Biochemist: How does a nanobody grip a surface where exposed hydrophobic side chains sit among charged ones, beside a strand offering backbone hydrogen bonds? That is the problem posed by this nucleotidyltransferase domain-containing protein from Synechococcales.

The target is: MLRWPSFDQVIDQATRWATTQQQQNPDLLAVGVFGSYGRGDAGVGSDLDLVLILESCALPIWERLRRWDTGALPLACDLLVYSREEWQTLPSWNPRLAEVLGRDARWLAGHPPHPSSSPAILRR

The starting nanobody is: QLQLVESGGGLVQAGGSMRLSCAASRNIDNYNMGWHRQAPGKQRELVAKIESDKTDYADSVKGRFTISRDNTKNTVYLQMNSLKVEDTAVYYCAAIDVKSLKGYWGQGTQVTVSS

The predicted pose of the binder on its target:
Amino acid sequence: MLRWPSFDQVIDQATRWATTQQQQNPDLLAVGVFGSYGRGDAGVGSDLDLVLILESCALPIWERLRRWDTGALPLACDLLVYSREEWQTLPSWNPRLAEVLGRDARWLAGHPPHPSSSPAILRR
Amino acid sequence: QLQLVESGGGLVQAGGSMRLSCAASRNIDNYNMGWHRQAPGKQRELVAKIESDKTDYADSVKGRFTISRDNTKNTVYLQMNSLKVEDTAVYYCAAIDVKSLKGYWGQGTQVTVSS
């Protein structure tokens, strides 16, 4: 019996969960971990930080969180749930978080769409 | 990381009252707070939310439940009156960071309403 699940056990279980979610939800483009599990420095007491990217999402924010049942995962989970557009524009409205996710995220299922590029500027 | 710990659950007779508390591990000024519940065999449902000073409730609890927050104590409350057997569930505190939209869940507290 495990007192606290190992890093590899958490990643393995999260990957299986993520793969199952993607199979059951065709609009789910990518699932990643970030925070300490994304960096590889998780310890006892760490939460599992998940980011989910959907092709589109019209649900109110409270309903988005309810949709994803993470109770089967071995740790308490914190969720970011973004649409493609929210993900692609994240550098514009939360550049610090965009930098952190770009650096730390480890993609377990699928791949995120590329963030939107800044257009070349012809200033008037 | 924000940690949320619920307390105050237990067994209560139908028609009774109970207050749940949710203690946050840090300041909650920039979080929208809410309570969800999950009855056996059902999906988790939003029961009450407080966003800044605005409160909102599920129709099934409106008039019976009141959400409130005390930011000086980093605590959110759910006052539950006129309890019904149908209110039996695990109650979860939830938070949404207003800047990132990151969501956080507590571990839940059991509320059991007996007839």

Structural biologist: All the structures and outcomes here are computed, with no experimental check. Numbering runs sequentially along each chain, without an antibody scheme.

Biochemist: Take S100L in the binder's CDR3, where the serine's backbone hydrogen-bonds to target Y82. Worth it?

Structural biologist: Probably not; predicted binding falls far below that of the start. No reliable pose emerges. Leucine has the same backbone, so its bulk may be the trouble.

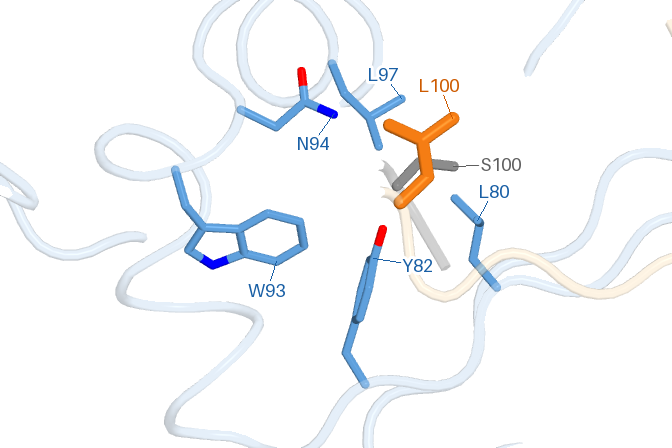
S100L near target L80, Y82 and W93, with the old side chain gray, the new one orange and target residues blue. These views use one predicted model apiece and draw its polar contacts as dashes; the text counts only contacts that most of the models share.

Biochemist: Rate M33I in CDR1, where the methionine only grazes target W62.

Structural biologist: Most likely neutral for predicted binding, so the start remains the current lead. Isoleucine's contact is just as marginal.

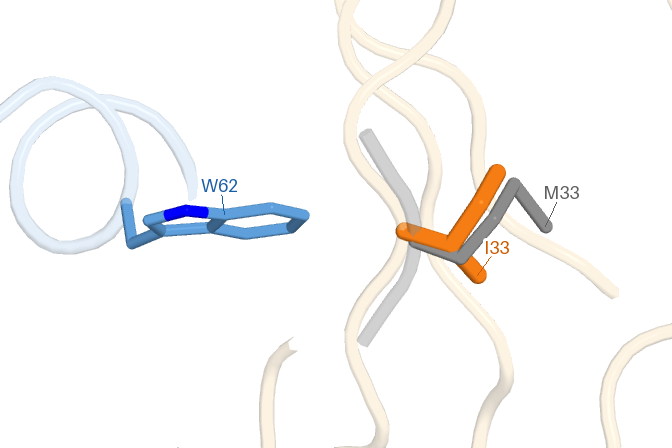
M33I beside target W62.

Biochemist: In CDR3, I96 rests against the target's helical I61, W62 and L65. Is I96V worse?

Structural biologist: No, it is predicted to bind better and becomes the current lead. Valine keeps I61 and W62 but loses L65, which doesn't explain the gain.

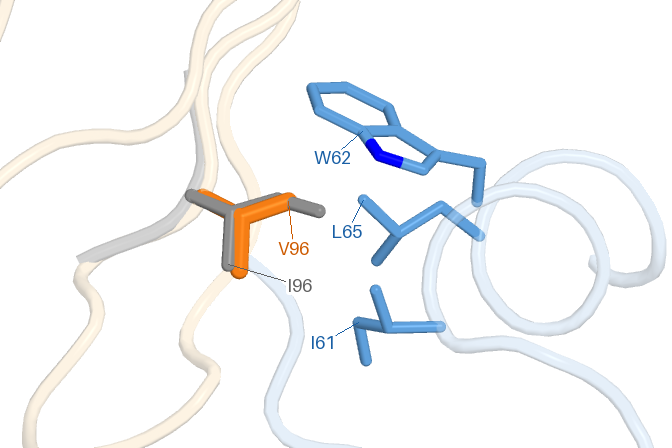
I96V beside target I61, W62 and L65.

Biochemist: Would I regret ordering V96M, replacing that valine against target I61 and W62?

Structural biologist: Probably; modelled binding gets far worse, with no dependable pose. Long, flexible methionine may fit poorly where the beta-branched valine and isoleucine are both accommodated.

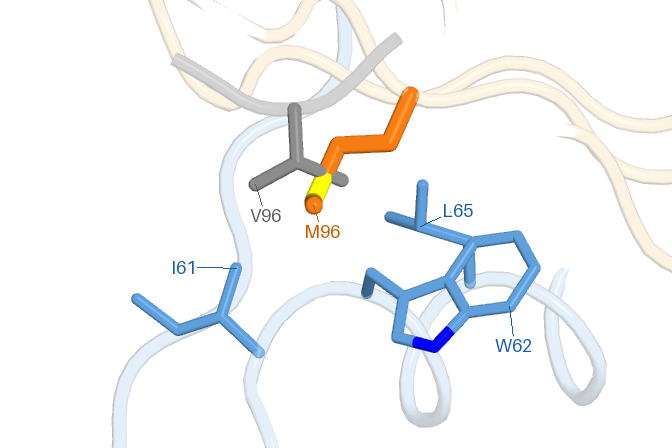
V96M beside target I61, W62 and L65.

Biochemist: Is A94K/A95Q/K102I in CDR3 worth trying? A94 lies against target W62 and A95 skims it, while K102 meets target F34, D78 and L80 and forms a salt bridge with D49.

Structural biologist: Probably not; a large loss is predicted, and the placement becomes uncertain. Crowding W62 or losing the salt bridge could contribute, but the mutations can't be separated.

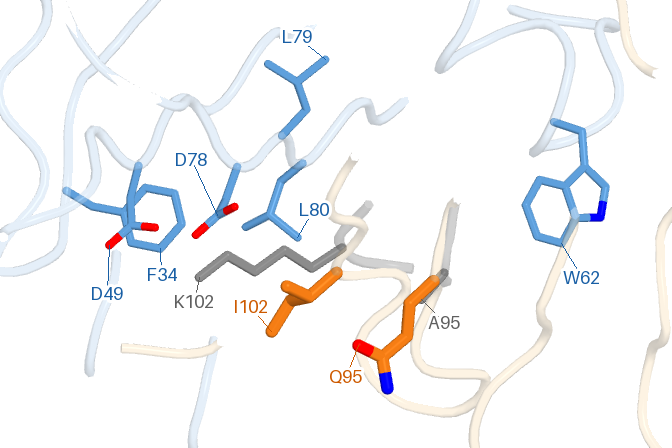
K102I and A95Q overlaid on the earlier pose, near target F34, D49, W62 and L80.

Biochemist: Rate E51I in CDR2. The glutamate hydrogen-bonds to target W62.

Structural biologist: Very harmful, by the prediction, and no convincing complex forms. Isoleucine's side chain cannot accept a hydrogen bond from the indole NH, a plausible cause.

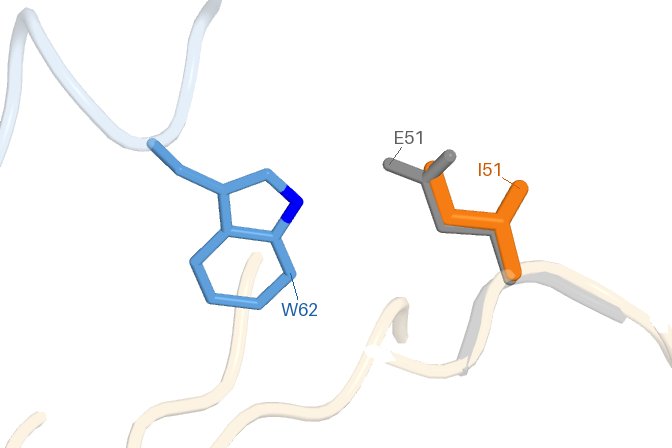
E51I overlaid on the earlier pose, beside target W62.

Biochemist: Binder N32 brushes target W62, G103 pairs backbone to backbone with target L79, and Y104 leans on target D78. Is N32D/G103R/Y104F worse than the current lead?

Structural biologist: Yes, it is predicted to be far worse, with no settled pose. Arginine might disrupt the close backbone pairing that glycine allows, though either other mutation could share the blame.

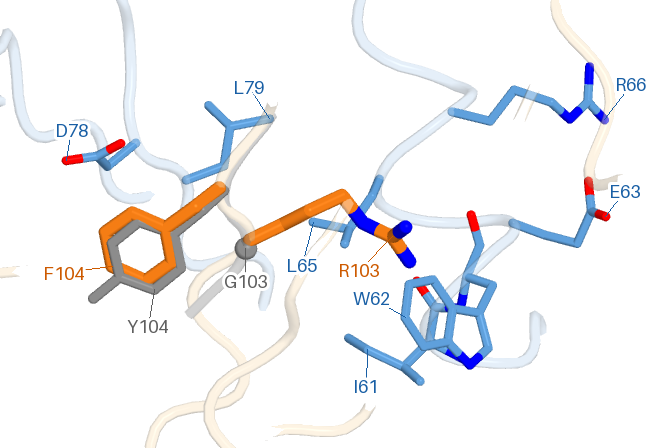
G103R and Y104F overlaid on the earlier pose, near target W62, L65, D78 and L79.

Biochemist: Would I regret K102R? That lysine bridges to target D49 and lies along F34, D78 and L80.

Structural biologist: Probably; expected binding drops sharply, leaving no trustworthy pose. The charge is preserved, so perhaps the broad guanidinium group is the wrong shape for this spot.

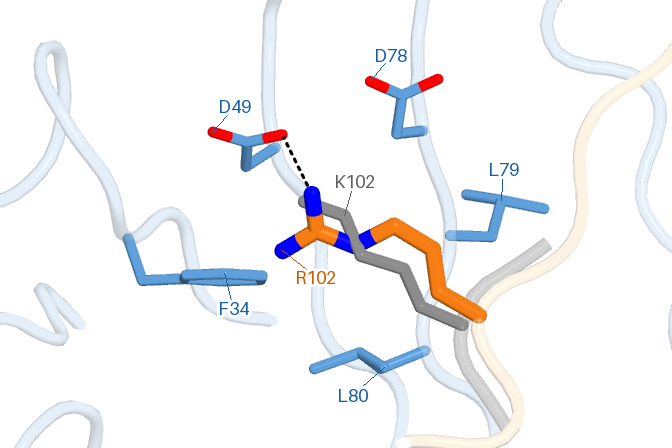
K102R among target F34, D49, D78 and L80.

Biochemist: Is N32H/M33W/K102L worth making? It replaces the same lysine and two CDR1 residues that graze target W62.

Structural biologist: Probably, yes. A gain is predicted, and this mutant becomes the current lead. H32 now sits against W62, while W33 hardly touches it. L102 gives up the salt bridge, keeps target F34, D78 and L80, and adds L79. Elsewhere, binder R44 and L101 gain contact with target R66 and Y82 respectively, and binder K49 leaves W62. Better nonpolar packing may outweigh the lost ion pair, but no single mutation can take the credit.

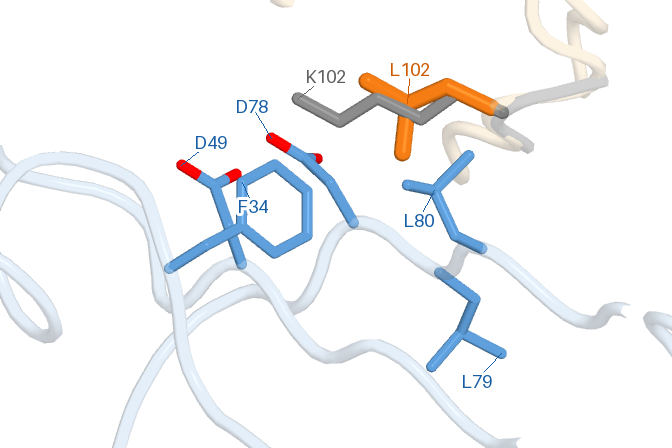
K102L among target F34, D49, D78, L79 and L80.

Biochemist: Rate L102Y, with that leucine nestled against target F34 and D78 through L80.

Structural biologist: Most likely very harmful; the prediction offers no credible pose. Like arginine, tyrosine may be too large here.

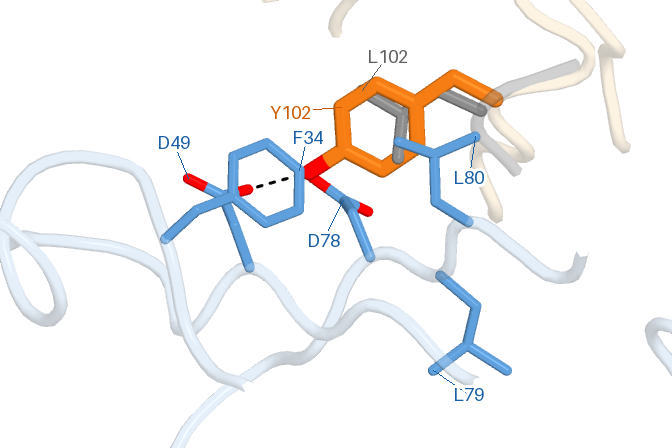
L102Y among target F34, D78, L79 and L80.

Biochemist: Is E51A/A95K/L102I worse? It changes the same leucine, the glutamate bonded to target W62, and an alanine skimming that tryptophan.

Structural biologist: Yes, computed binding is far worse and the pose is unresolved. Losing the hydrogen bond would fit with E51I, although the other mutations may also hurt.

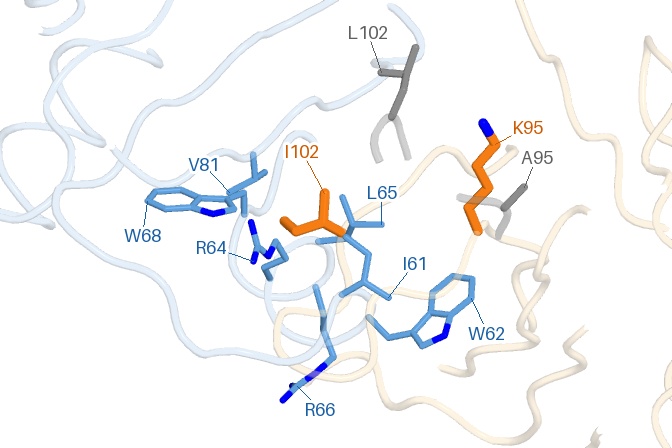
L102I and A95K overlaid on the earlier pose, with target I61, W62, L65 and R66.

Biochemist: Would I regret G34M in CDR1? The glycine scarcely reaches target W62.

Structural biologist: Probably; a steep fall is predicted, without a reliable placement. There may be no room for a long side chain there.

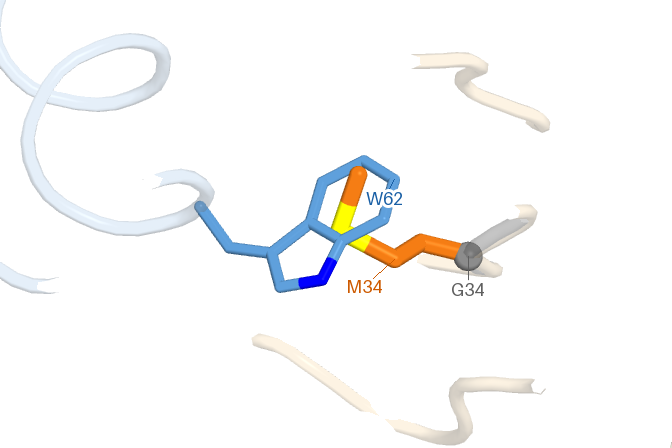
G34M overlaid on the earlier pose, beside target W62.

Biochemist: Binder V96 touches target I61 and W62. Is the reversal, V96I, worth it?

Structural biologist: Probably, yes. Predicted binding improves, making this the current lead. Isoleucine regains target L65. Since valine was favored earlier, the preference may depend on the changes at 32, 33 and 102; that contact alone can't explain both results.

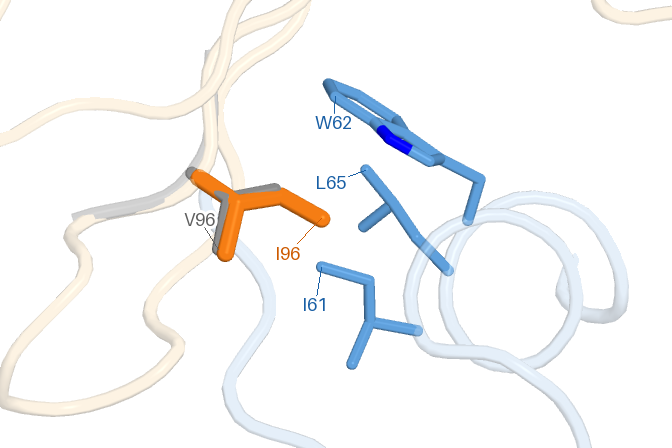
V96I beside target I61, W62 and L65.

Biochemist: Rate I96V/V98L/G103E in CDR3. I96 covers those three helix residues, V98 has no consistent partner, and G103 pairs with target L79.

Structural biologist: Strongly harmful to modelled binding. The nanobody adopts a different pose, with V96 against target W93 and N94, E103 hydrogen-bonded to both, and L98 grazing target R96. Disrupted backbone pairing is one possible cause.

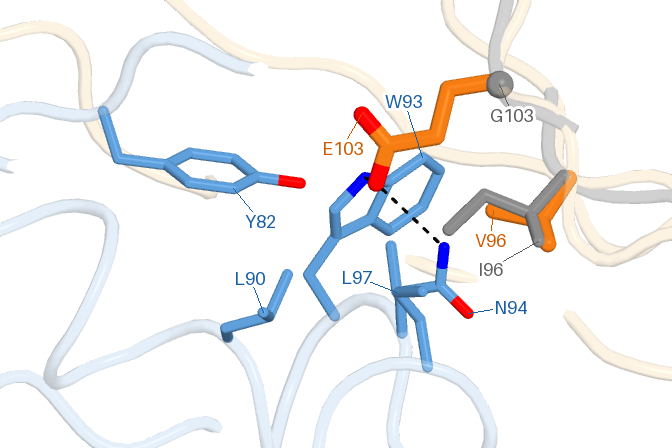
G103E and I96V near target W93 and N94, with the old binder overlaid on the new pose.

Biochemist: In CDR2, S52 makes no lasting target contact. Is S52G worse?

Structural biologist: No, the predictions are comparable, and the current lead stays. Glycine has no steady partner either. Binder H36 picks up target R66 and binder K49 picks up W62, without evident benefit.

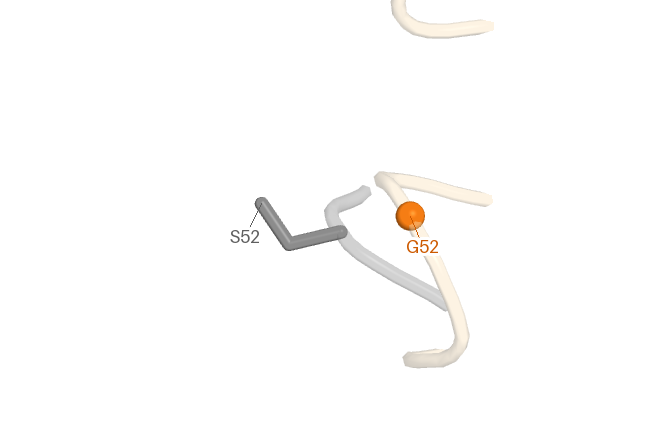
S52G, with no target residue close enough to draw.

Biochemist: Would I regret H32D, given that the histidine rests on target W62?

Structural biologist: Probably; predicted binding is much weaker. Aspartate only brushes W62. The earlier asparagine made little contact too, so the added negative charge may matter alongside the lost ring.

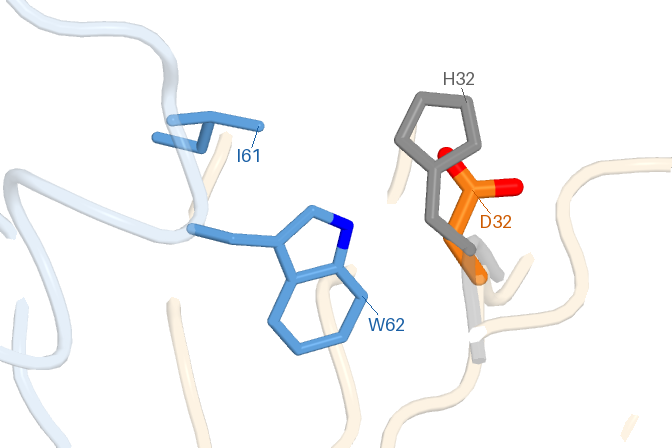
H32D near target I61 and W62.

Biochemist: Is I96V/L101V/G103M worth trying? I96 meets the target helix, G103 pairs with target L79, and L101 lightly touches target L79, L80 and E86.

Structural biologist: Probably not; a large loss is expected, with no clear pose. Every mutant replacing G103 fares badly, which suggests glycine matters, though none isolates it.

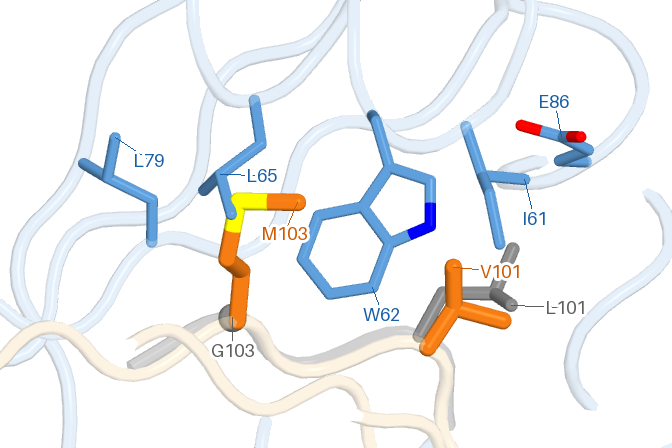
L101V and G103M overlaid on the earlier pose, near target I61, L65, L79 and E86.

Biochemist: Rate L101G alone, removing the side chain that skims target L79, L80 and E86.

Structural biologist: Most likely neutral in the prediction, so it isn't carried forward. Glycine grazes target I61, L79 and L80. Binder K49 gains W62, while binder Q43 and R44 lose a hydrogen bond and packing with target R66. The leucine seems dispensable.

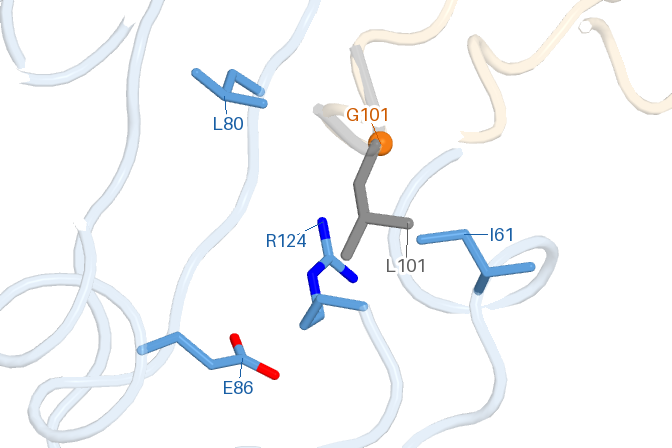
L101G near target I61, L80 and E86.

Biochemist: Which design comes out best overall?

Structural biologist: The one carrying N32H/M33W/K102L, with isoleucine restored at 96. It is predicted to bind far better than the start, and its interface is modelled with confidence.

Its sequence is: QLQLVESGGGLVQAGGSMRLSCAASRNIDNYHWGWHRQAPGKQRELVAKIESDKTDYADSVKGRFTISRDNTKNTVYLQMNSLKVEDTAVYYCAAIDVKSLLGYWGQGTQVTVSS

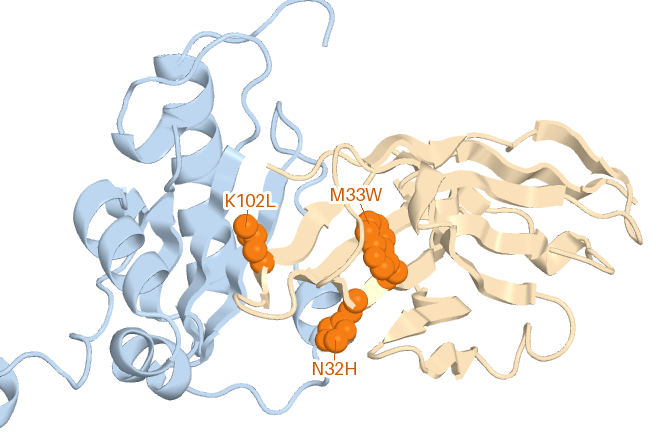
The final complex, with the target pale blue, the binder pale orange and side chains that differ from the start as orange spheres.

Biochemist: So what does this target want from a binder?

Structural biologist: The predictions favor surrounding target W62 with a histidine ring at 32, a hydrogen-bond acceptor at 51, small residues at 34 and 94, and framework H36 and L46. Position 96 suits a beta-branched hydrophobic residue, isoleucine or valine depending on context. Framework W105 covers target L65, while Q43 and R44 engage target R66.

Along the target strand, they favor leucine at 102, at least together with H32 and W33, and retain Y104 against target D78. Backbone hydrogen bonds run from G103 to target L79 and from S100 to target Y82. Binder positions 52 and 101 tolerate glycine. The predictions argue against methionine at 34 or 96, leucine at 100, arginine or tyrosine at 102, aspartate at 32, losing E51 and, less certainly, replacing G103.